One arginine on a helix of this target, a helix-turn-helix transcriptional regulator, offers a binder a choice of chemistries: a charged tip for polar partners and a long stem for greasy ones. Facing it is an 86-residue minibinder.

The target: MTHGGQEDLALVSSETARSVAETMAALATPSRVRILSRLRVGACSVGELARDLQIAQPAVSQQLRVLRHLGLVVGERDGRQTIYALHDEHVRSLLGEAISHTEHLRLGLAARPTEQARPTEQARRTDHARPTARARQPDQVLTA

The starting binder: GLDFEKLKKEAYKFLSKGEEYKAAKYLSDEIAPYVPLDDVDAQAQILMAVSYPVLKSLGLEFDDIDKIGDDVFDIYMEFVAEKKRQ

The two are predicted to dock like this:
Amino acid sequence: MTHGGQEDLALVSSETARSVAETMAALATPSRVRILSRLRVGACSVGELARDLQIAQPAVSQQLRVLRHLGLVVGERDGRQTIYALHDEHVRSLLGEAISHTEHLRLGLAARPTEQARPTEQARRTDHARPTARARQPDQVLTA
Amino acid sequence: GLDFEKLKKEAYKFLSKGEEYKAAKYLSDEIAPYVPLDDVDAQAQILMAVSYPVLKSLGLEFDDIDKIGDDVFDIYMEFVAEKKRQ
């Protein structure tokens, strides 16, 4: 249960830790990550998932049964098809942060042609950016 | 073991009467002895590795097979949950 405040997040019970580990283990299959990532874009049917991911329909359907059982997706009948979505905003946010973190590591490795690990030299300058400032000139920045 | 022609005949008896849930229960019960109790991925895989060909051979389209497959899986998972409470 919650205890109120940051200390609760830092000192999880053994039972909470086990539950979190089980949830994370449910995501430990690349095909599930691909399915969940597609559902982050929008709800869709098994057929749409199969087409978009290039995975056979029976295989996608099988993964969706497991994900539904584990509380990561929900399905709603729409005529003869079931439309699947992520279970809630918590699942959406968790997946988004995992993807973002992984992409950050990949881009960081790609940006290190000489092995040293500074994320970017510009990161230190952007800490002084501009939420309020009018820069006299742009100390220039990268674009995206 | 599992007898494909018997599974087909028995499932057809329920499906010809529109009794999809009873067909799913029959399949779940017949397959259950071959399914490990502690591996949800293996459970889903085995249940459908048997059920899908049977239902396909009866002429069902994917969406109907998928719906029955959800029932097969959910019935089996309730059986697993009941065993764990014992």

That arginine is target R65, and the binder meets it and its neighbours with its third and fourth helices. In each step, a script applies mutations to the running best. Mutated positions always belong to the binder, and target residues are marked as such. Every structure and binding outcome here is a prediction, with no experimental measurement behind it.

## Step 1: D41V and E61N

D41 on helix 3 forms a salt bridge with target R32, while loop residue E61 grazes target R80. What happens when both lose their charge?

The pair is predicted to destabilize the complex. V41 only brushes target R32 and V66, and N61 stays peripheral. Valine may suit this spot poorly because it has no polar group.

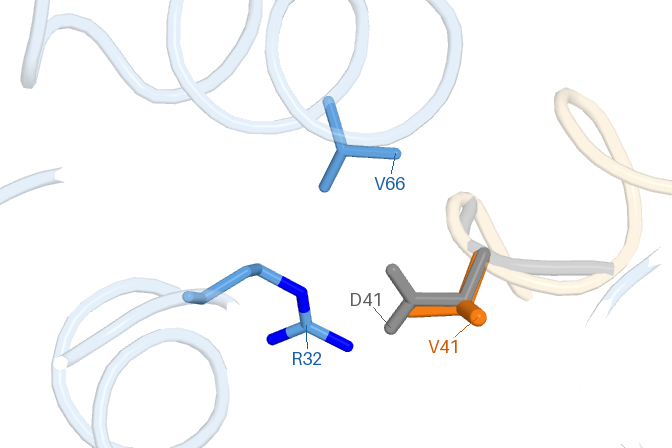
D41V near target R32 and V66, with the old binder laid onto the new pose, the old side chain gray, the new one orange and target residues blue. The close-ups each come from a single predicted structure, whose polar contacts are dashed; a bond that most other predictions lack is treated as absent in the text.

## Step 2: D63L and D74E

On helix 4, D63 rests against target R80 and D74 pairs with target R68. Can a leucine and a longer acid stand in?

The model predicts a less stable complex. L63 lies against target Q81, and E74 finds no lasting partner. The lost salt bridge may contribute, since keeping a charge does not guarantee keeping its geometry.

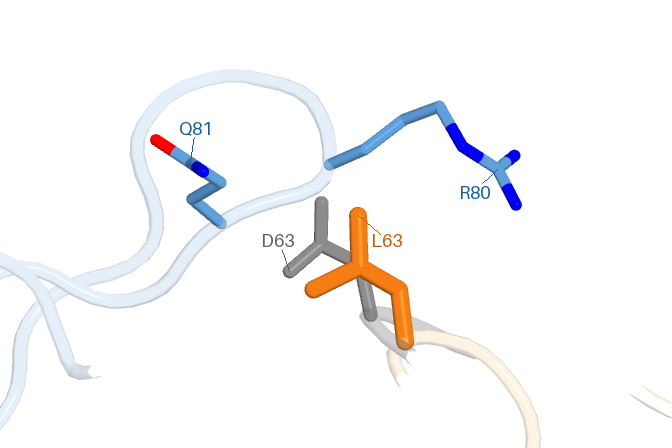
D63L beside target R80 and Q81.

## Step 3: D70E, F73L and M77K

Along helix 4, D70 forms salt bridges with target R65 and R68, F73 presses on target R65 and H69, and M77 touches that histidine too. What if all three change?

Strong destabilization is predicted. The binder cannot be placed reliably, so no new contacts are available to show which mutation is responsible.

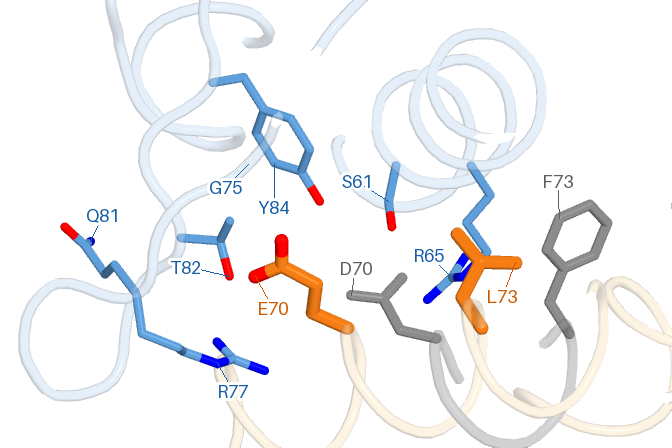
D70E and F73L laid onto the earlier pose, near target R65, R77 and Y84.

## Step 4: D70P and F73S

How do proline and serine fare in place of the same acid and ring beside target R65?

These mutations are also predicted to destabilize the complex greatly, leaving its arrangement uncertain. Proline tends to disrupt helices, and serine lacks phenylalanine's broad surface, so either could contribute.

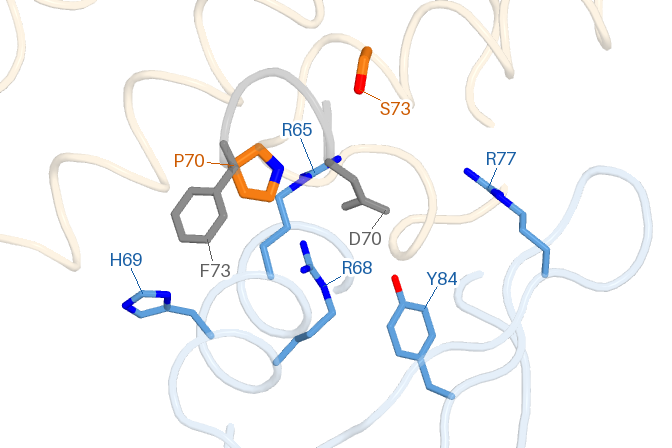
D70P and F73S laid onto the earlier pose, near target R65, R68 and H69.

## Step 5: Q45F, D63M and D64E

Q45 on helix 3 skims target Q62, while D63 touches target R80 and D64 forms a salt bridge with it. Do larger side chains fit?

Together they are predicted to destabilize the complex. F45 makes little contact, M63 meets target Q81, E64 has no steady partner, and binder Y52 leaves target P58. The added bulk seems to offer little in return for those losses.

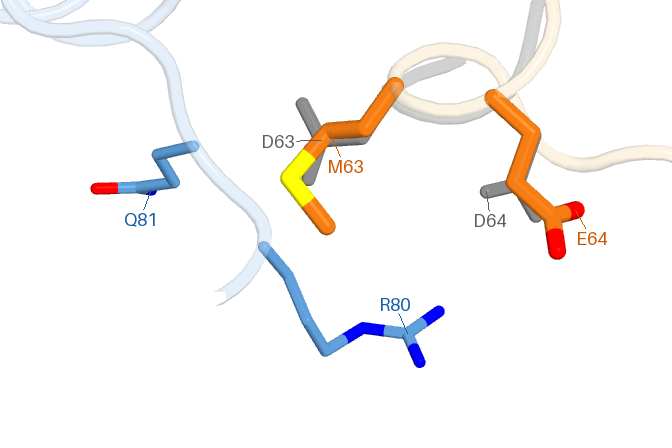
D63M and D64E beside target R80 and Q81.

## Step 6: F62L and D64K

F62 on helix 4 nestles against target V46, Q57 and P58. What comes of shrinking it while reversing the charge of D64, the partner of target R80?

Predicted stability is about the same, and the starting design remains the running best. L62 keeps only target Q57, K64 disengages, and binder D66 and D70 lose salt bridges. D66 gains a hydrogen bond to target Q57, but the contacts do not really explain the tolerance.

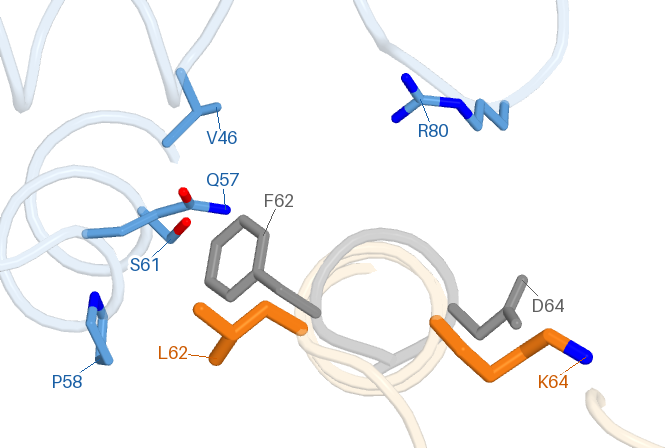
F62L and D64K with target V46, Q57, P58 and R80.

## Step 7: G69L and D70N

G69 on helix 4 makes a backbone hydrogen bond to target R65, and D70 pairs with target R65 and R68. What does adding a side chain while removing a charge do?

This is predicted to stabilize the complex, and both mutations enter the running best. L69 and N70 lie against target R65, with N70 hydrogen bonding to target R65 and Y84. Binder M48 shifts from that arginine to target P58 and Q62. Leucine plausibly adds packing and favors a helix more than glycine does, though neither mutation is tested alone.

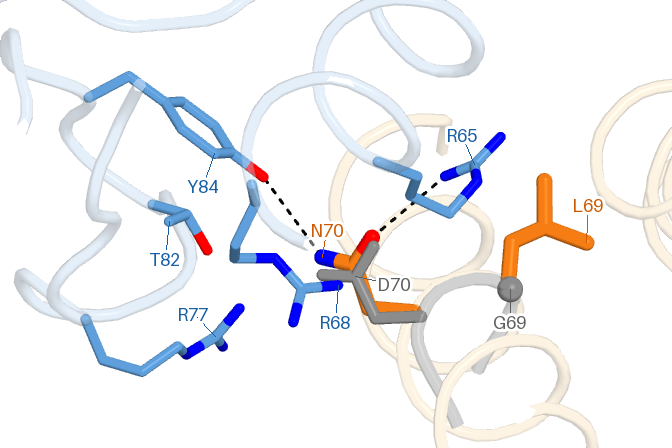
G69L and D70N among target R65, R68 and Y84.

## Step 8: F62Y and D64S

F62 still sits against target V46, Q57 and P58, and D64 still pairs with target R80. What follows from adding a hydroxyl to the ring and trading the acid for serine?

A large loss of stability is predicted. Y62 hydrogen bonds to target S61 but leaves target V46 and P58, and S64 has no steady contact. Binder M48 and Y52 also lose the proline, suggesting that the new bond comes at the expense of packing.

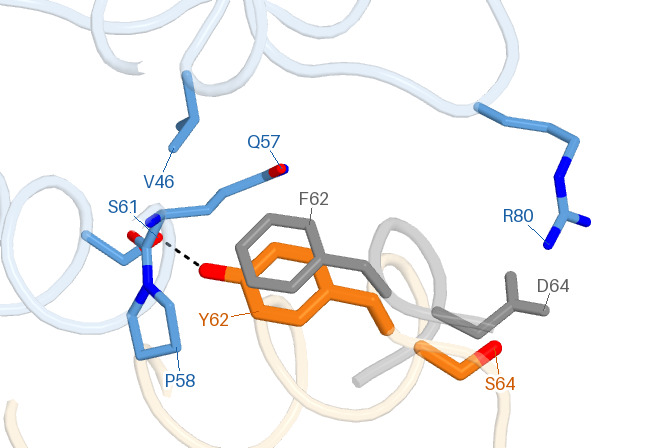
F62Y and D64S with target V46, P58, S61 and R80.

## Step 9: M48I and F62Y

Does the tyrosine behave differently if D64 stays and M48, on helix 3 against target P58 and Q62, becomes isoleucine?

Again the mutations are predicted to destabilize the complex sharply. Y62 makes the same trade, I48 moves to target R65, and binder Y52 loses target P58. As the shared mutation, F62Y is the likeliest cause, although it is never isolated.

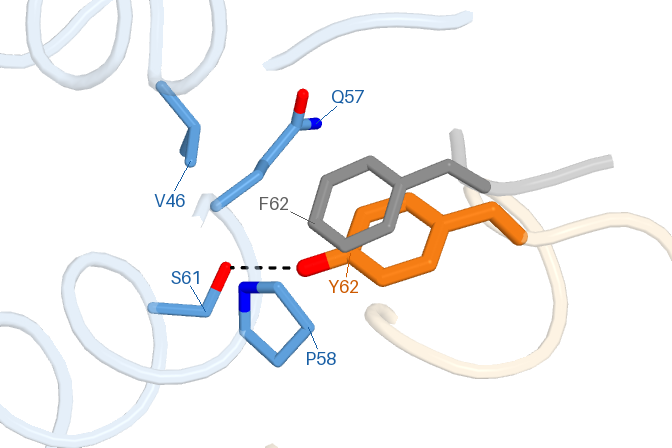
F62Y among target V46, Q57, P58 and S61.

## Step 10: M48D, D66H and K67I

M48 touches target P58 and Q62, while on helix 4 D66 bonds with target S61 and R65, and K67 leans on target R77. What does redistributing these charges do?

The combination is predicted to stabilize the complex and becomes the running best. D48 takes over the salt bridge to target R65. H66 fits against target V46, S61 and Y84, hydrogen bonding to the serine and tyrosine, and I67 stays on target R77. Moving the acid may free position 66 for a ring, while removing lysine may ease repulsion.

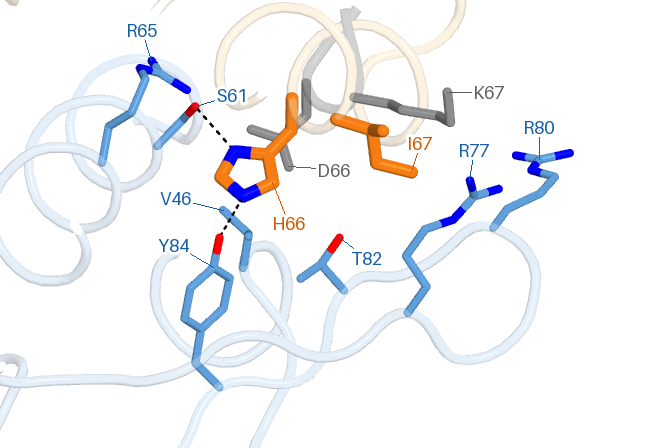
D66H and K67I with target V46, S61, R65, R77 and Y84.

## Step 11: E61G, D63A and D74V

E61 brushes target R80, D63 now touches target Q81, and D74 pairs with target R68. Are these acids dispensable?

Replacing them is predicted to destabilize the complex. G61 and V74 have no lasting contacts, and A63 hardly reaches target R80. As in step 2, the lost salt bridge is a plausible cause, though position 63 changes both times.

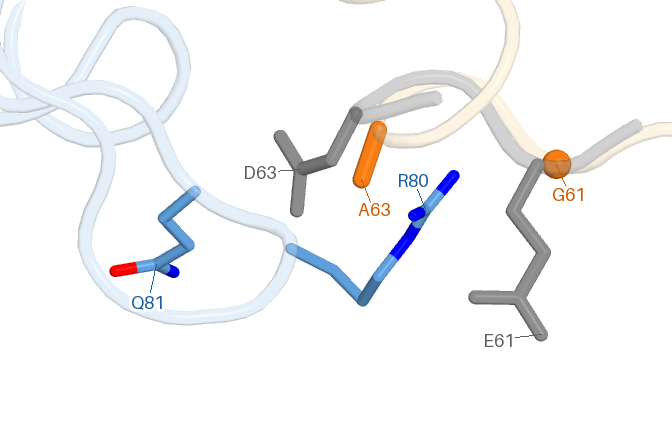
D63A and E61G near target R80 and Q81.

## Step 12: Q45R, D63E and I67V

Q45 skims target Q62, D63 meets target Q81, and I67 rests on target R77. What if the first two grow and the third shrinks?

The predicted complex is about as stable as before, so the mutations are not kept. E63 touches target R80 and Q81 and hydrogen bonds to the backbone of target T82, while R45 and V67 keep the old partners. Extra contacts here apparently add little.

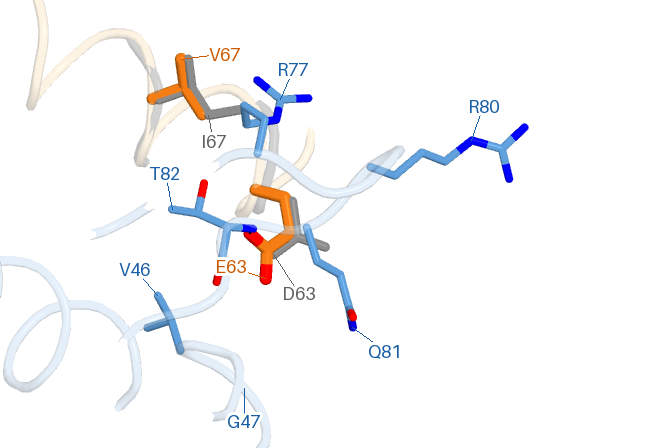
D63E and I67V with target R77, R80, Q81 and T82.

## Step 13: D41T, I67Q and N70D

D41 pairs with target R32, I67 touches target R77, and N70 engages target R65, R68 and Y84. How does a different polar arrangement compare?

It leaves predicted stability, and the running best, where they stand. T41 hydrogen bonds to target R32, Q67 bonds to target R77 and the backbone of target R80, and D70 regains its salt bridges. One polar network may simply substitute for another.

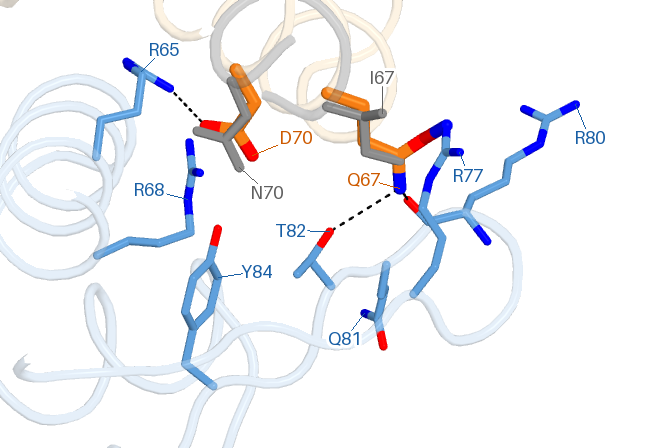
N70D and I67Q with target R65, R68, R77 and R80.

## Step 14: H66D and M77Q

H66 sits among target V46, S61 and Y84, and M77 lies on target H69. What happens when aspartate returns and methionine becomes glutamine?

Little changes in predicted stability, and neither is carried forward. D66 bonds with target S61 and R65 again, while Q77 adds a hydrogen bond to target H69. Either the binder's histidine is not essential or the mutations offset each other.

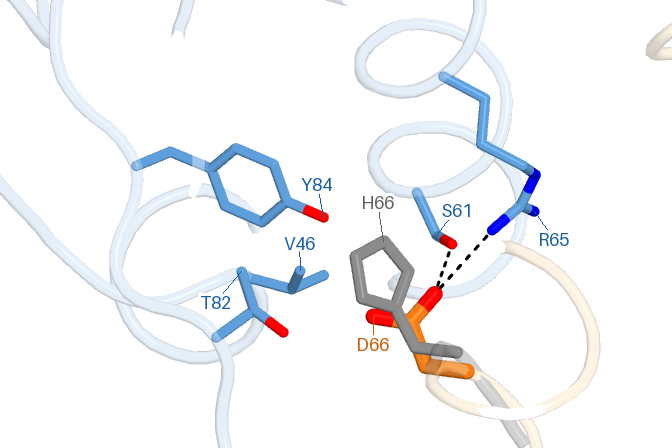
H66D among target V46, S61, R65 and Y84.

## Step 15: D41K, Q45N and E61D

Q45 and E61 only graze target Q62 and R80, respectively. What if they change while D41, the partner of target R32, turns positive?

The predicted effect is roughly neutral, and the running best stays. K41 puts a like charge near target R32, N45 remains marginal, and D61 has no steady contact. The contacts do not explain why the reversal is tolerated.

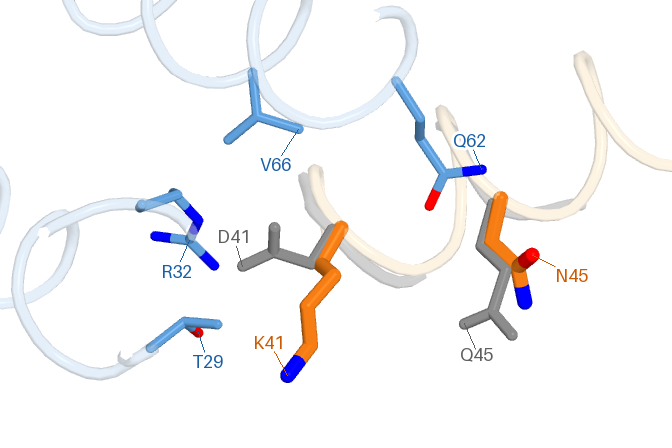
D41K and Q45N near target R32, Q62 and V66.

## Step 16: E20N, V40S and H66W

E20 on helix 2 has no regular partner, V40 on helix 3 touches target V66 and H69, and H66 meets target V46, S61 and Y84. How does a set with a bigger ring at 66 fare?

It is predicted to destabilize the complex severely, and no dependable binding arrangement emerges. Tryptophan may be too bulky, or serine may sacrifice useful packing at 40.

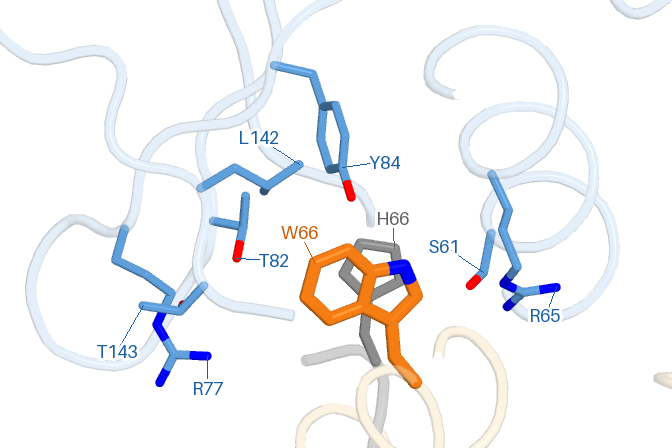
H66W with target S61, R65, R77 and Y84.

## Step 17: K6E, D41T and N70D

K6 on helix 1 makes no steady target contact. What comes of reversing its charge while revisiting D41, beside target R32, and N70, beside target R65, R68 and Y84?

Computed stability holds about level, so nothing is adopted. E6 stays unengaged, T41 hydrogen bonds to target R32, and D70 bonds with the asparagine's former partners. Position 70 appears to accept either acid or amide.

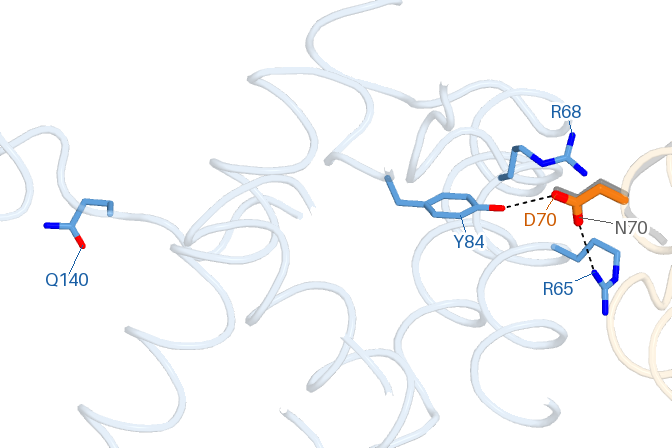
N70D with target R65, R68 and Y84.

## Step 18: Y52F and I67Y

Y52 on helix 3 rests on target P58, and I67 on target R77. Does it matter if one loses a hydroxyl and the other gains a ring?

Neither stabilization nor destabilization is predicted, and the running best stands. Both replacements keep the same partners, suggesting that several side chains can supply this packing.

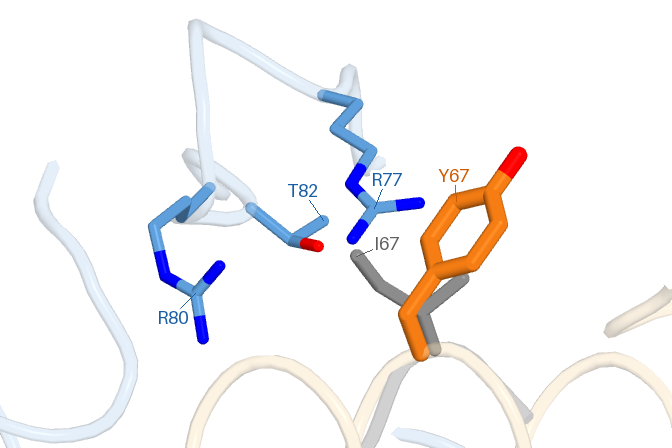
I67Y near target R77, R80 and T82.

## Step 19: E19L, D48Q and M77Q

Loop residue E19 has no lasting contact, D48 touches target Q62 and pairs with target R65, and M77 meets target H69. What do uncharged replacements do?

They leave predicted stability essentially unchanged and are not retained. L19 stays unengaged, and Q77 keeps target H69. Q48 hydrogen bonds to target R65 and the backbone of target P58, perhaps making up for the salt bridge.

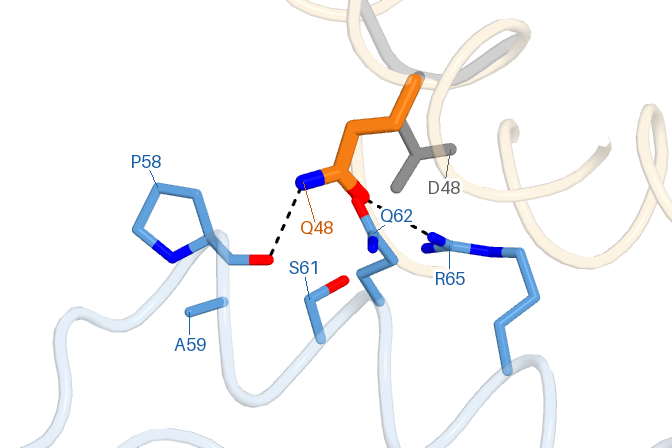
D48Q with target P58, Q62 and R65.

## The overall best

The design from step 10, carrying M48D, D66H, K67I, G69L and D70N, is predicted to form a far more stable complex than the starting binder.

Its sequence: GLDFEKLKKEAYKFLSKGEEYKAAKYLSDEIAPYVPLDDVDAQAQILDAVSYPVLKSLGLEFDDIHIILNDVFDIYMEFVAEKKRQ

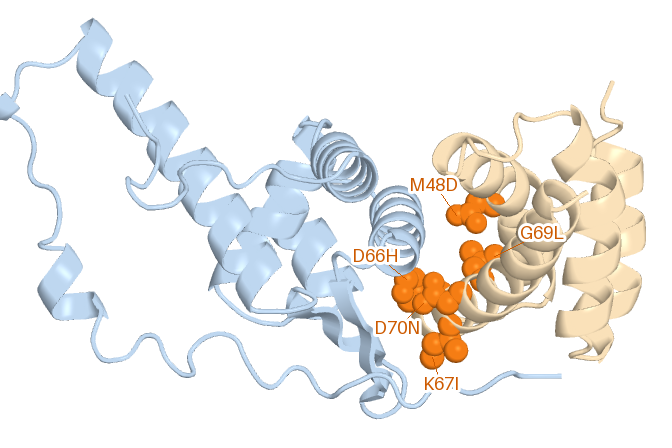
The final complex, with the target pale blue, the binder pale orange and side chains that differ from the start as orange spheres.

## What this target wants

The predictions favor surrounding target R65 with both packing and polar partners: leucine at binder position 69, phenylalanine at 73, and an acid or amide at 48 and 70. Nearby, they favor phenylalanine at 62 against target V46 and Q57, and aspartate at 74 facing target R68. Histidine at 66 suits target S61 and Y84, though aspartate can serve too.

Valine at 40 and an aromatic ring at 52 round out the modelled packing. Positions 41, 67 and 77 look more permissive, accepting polar or charged residues at 41, varied side chains at 67, and methionine or glutamine at 77.

The predictions argue against tyrosine at 62, replacing D74, greasy residues at 41 or 63, shrinking F73 while putting glutamate or proline at 70, and combining tryptophan at 66 with serine at 40. Because the mutations always come in groups, each preference for a single position remains an inference.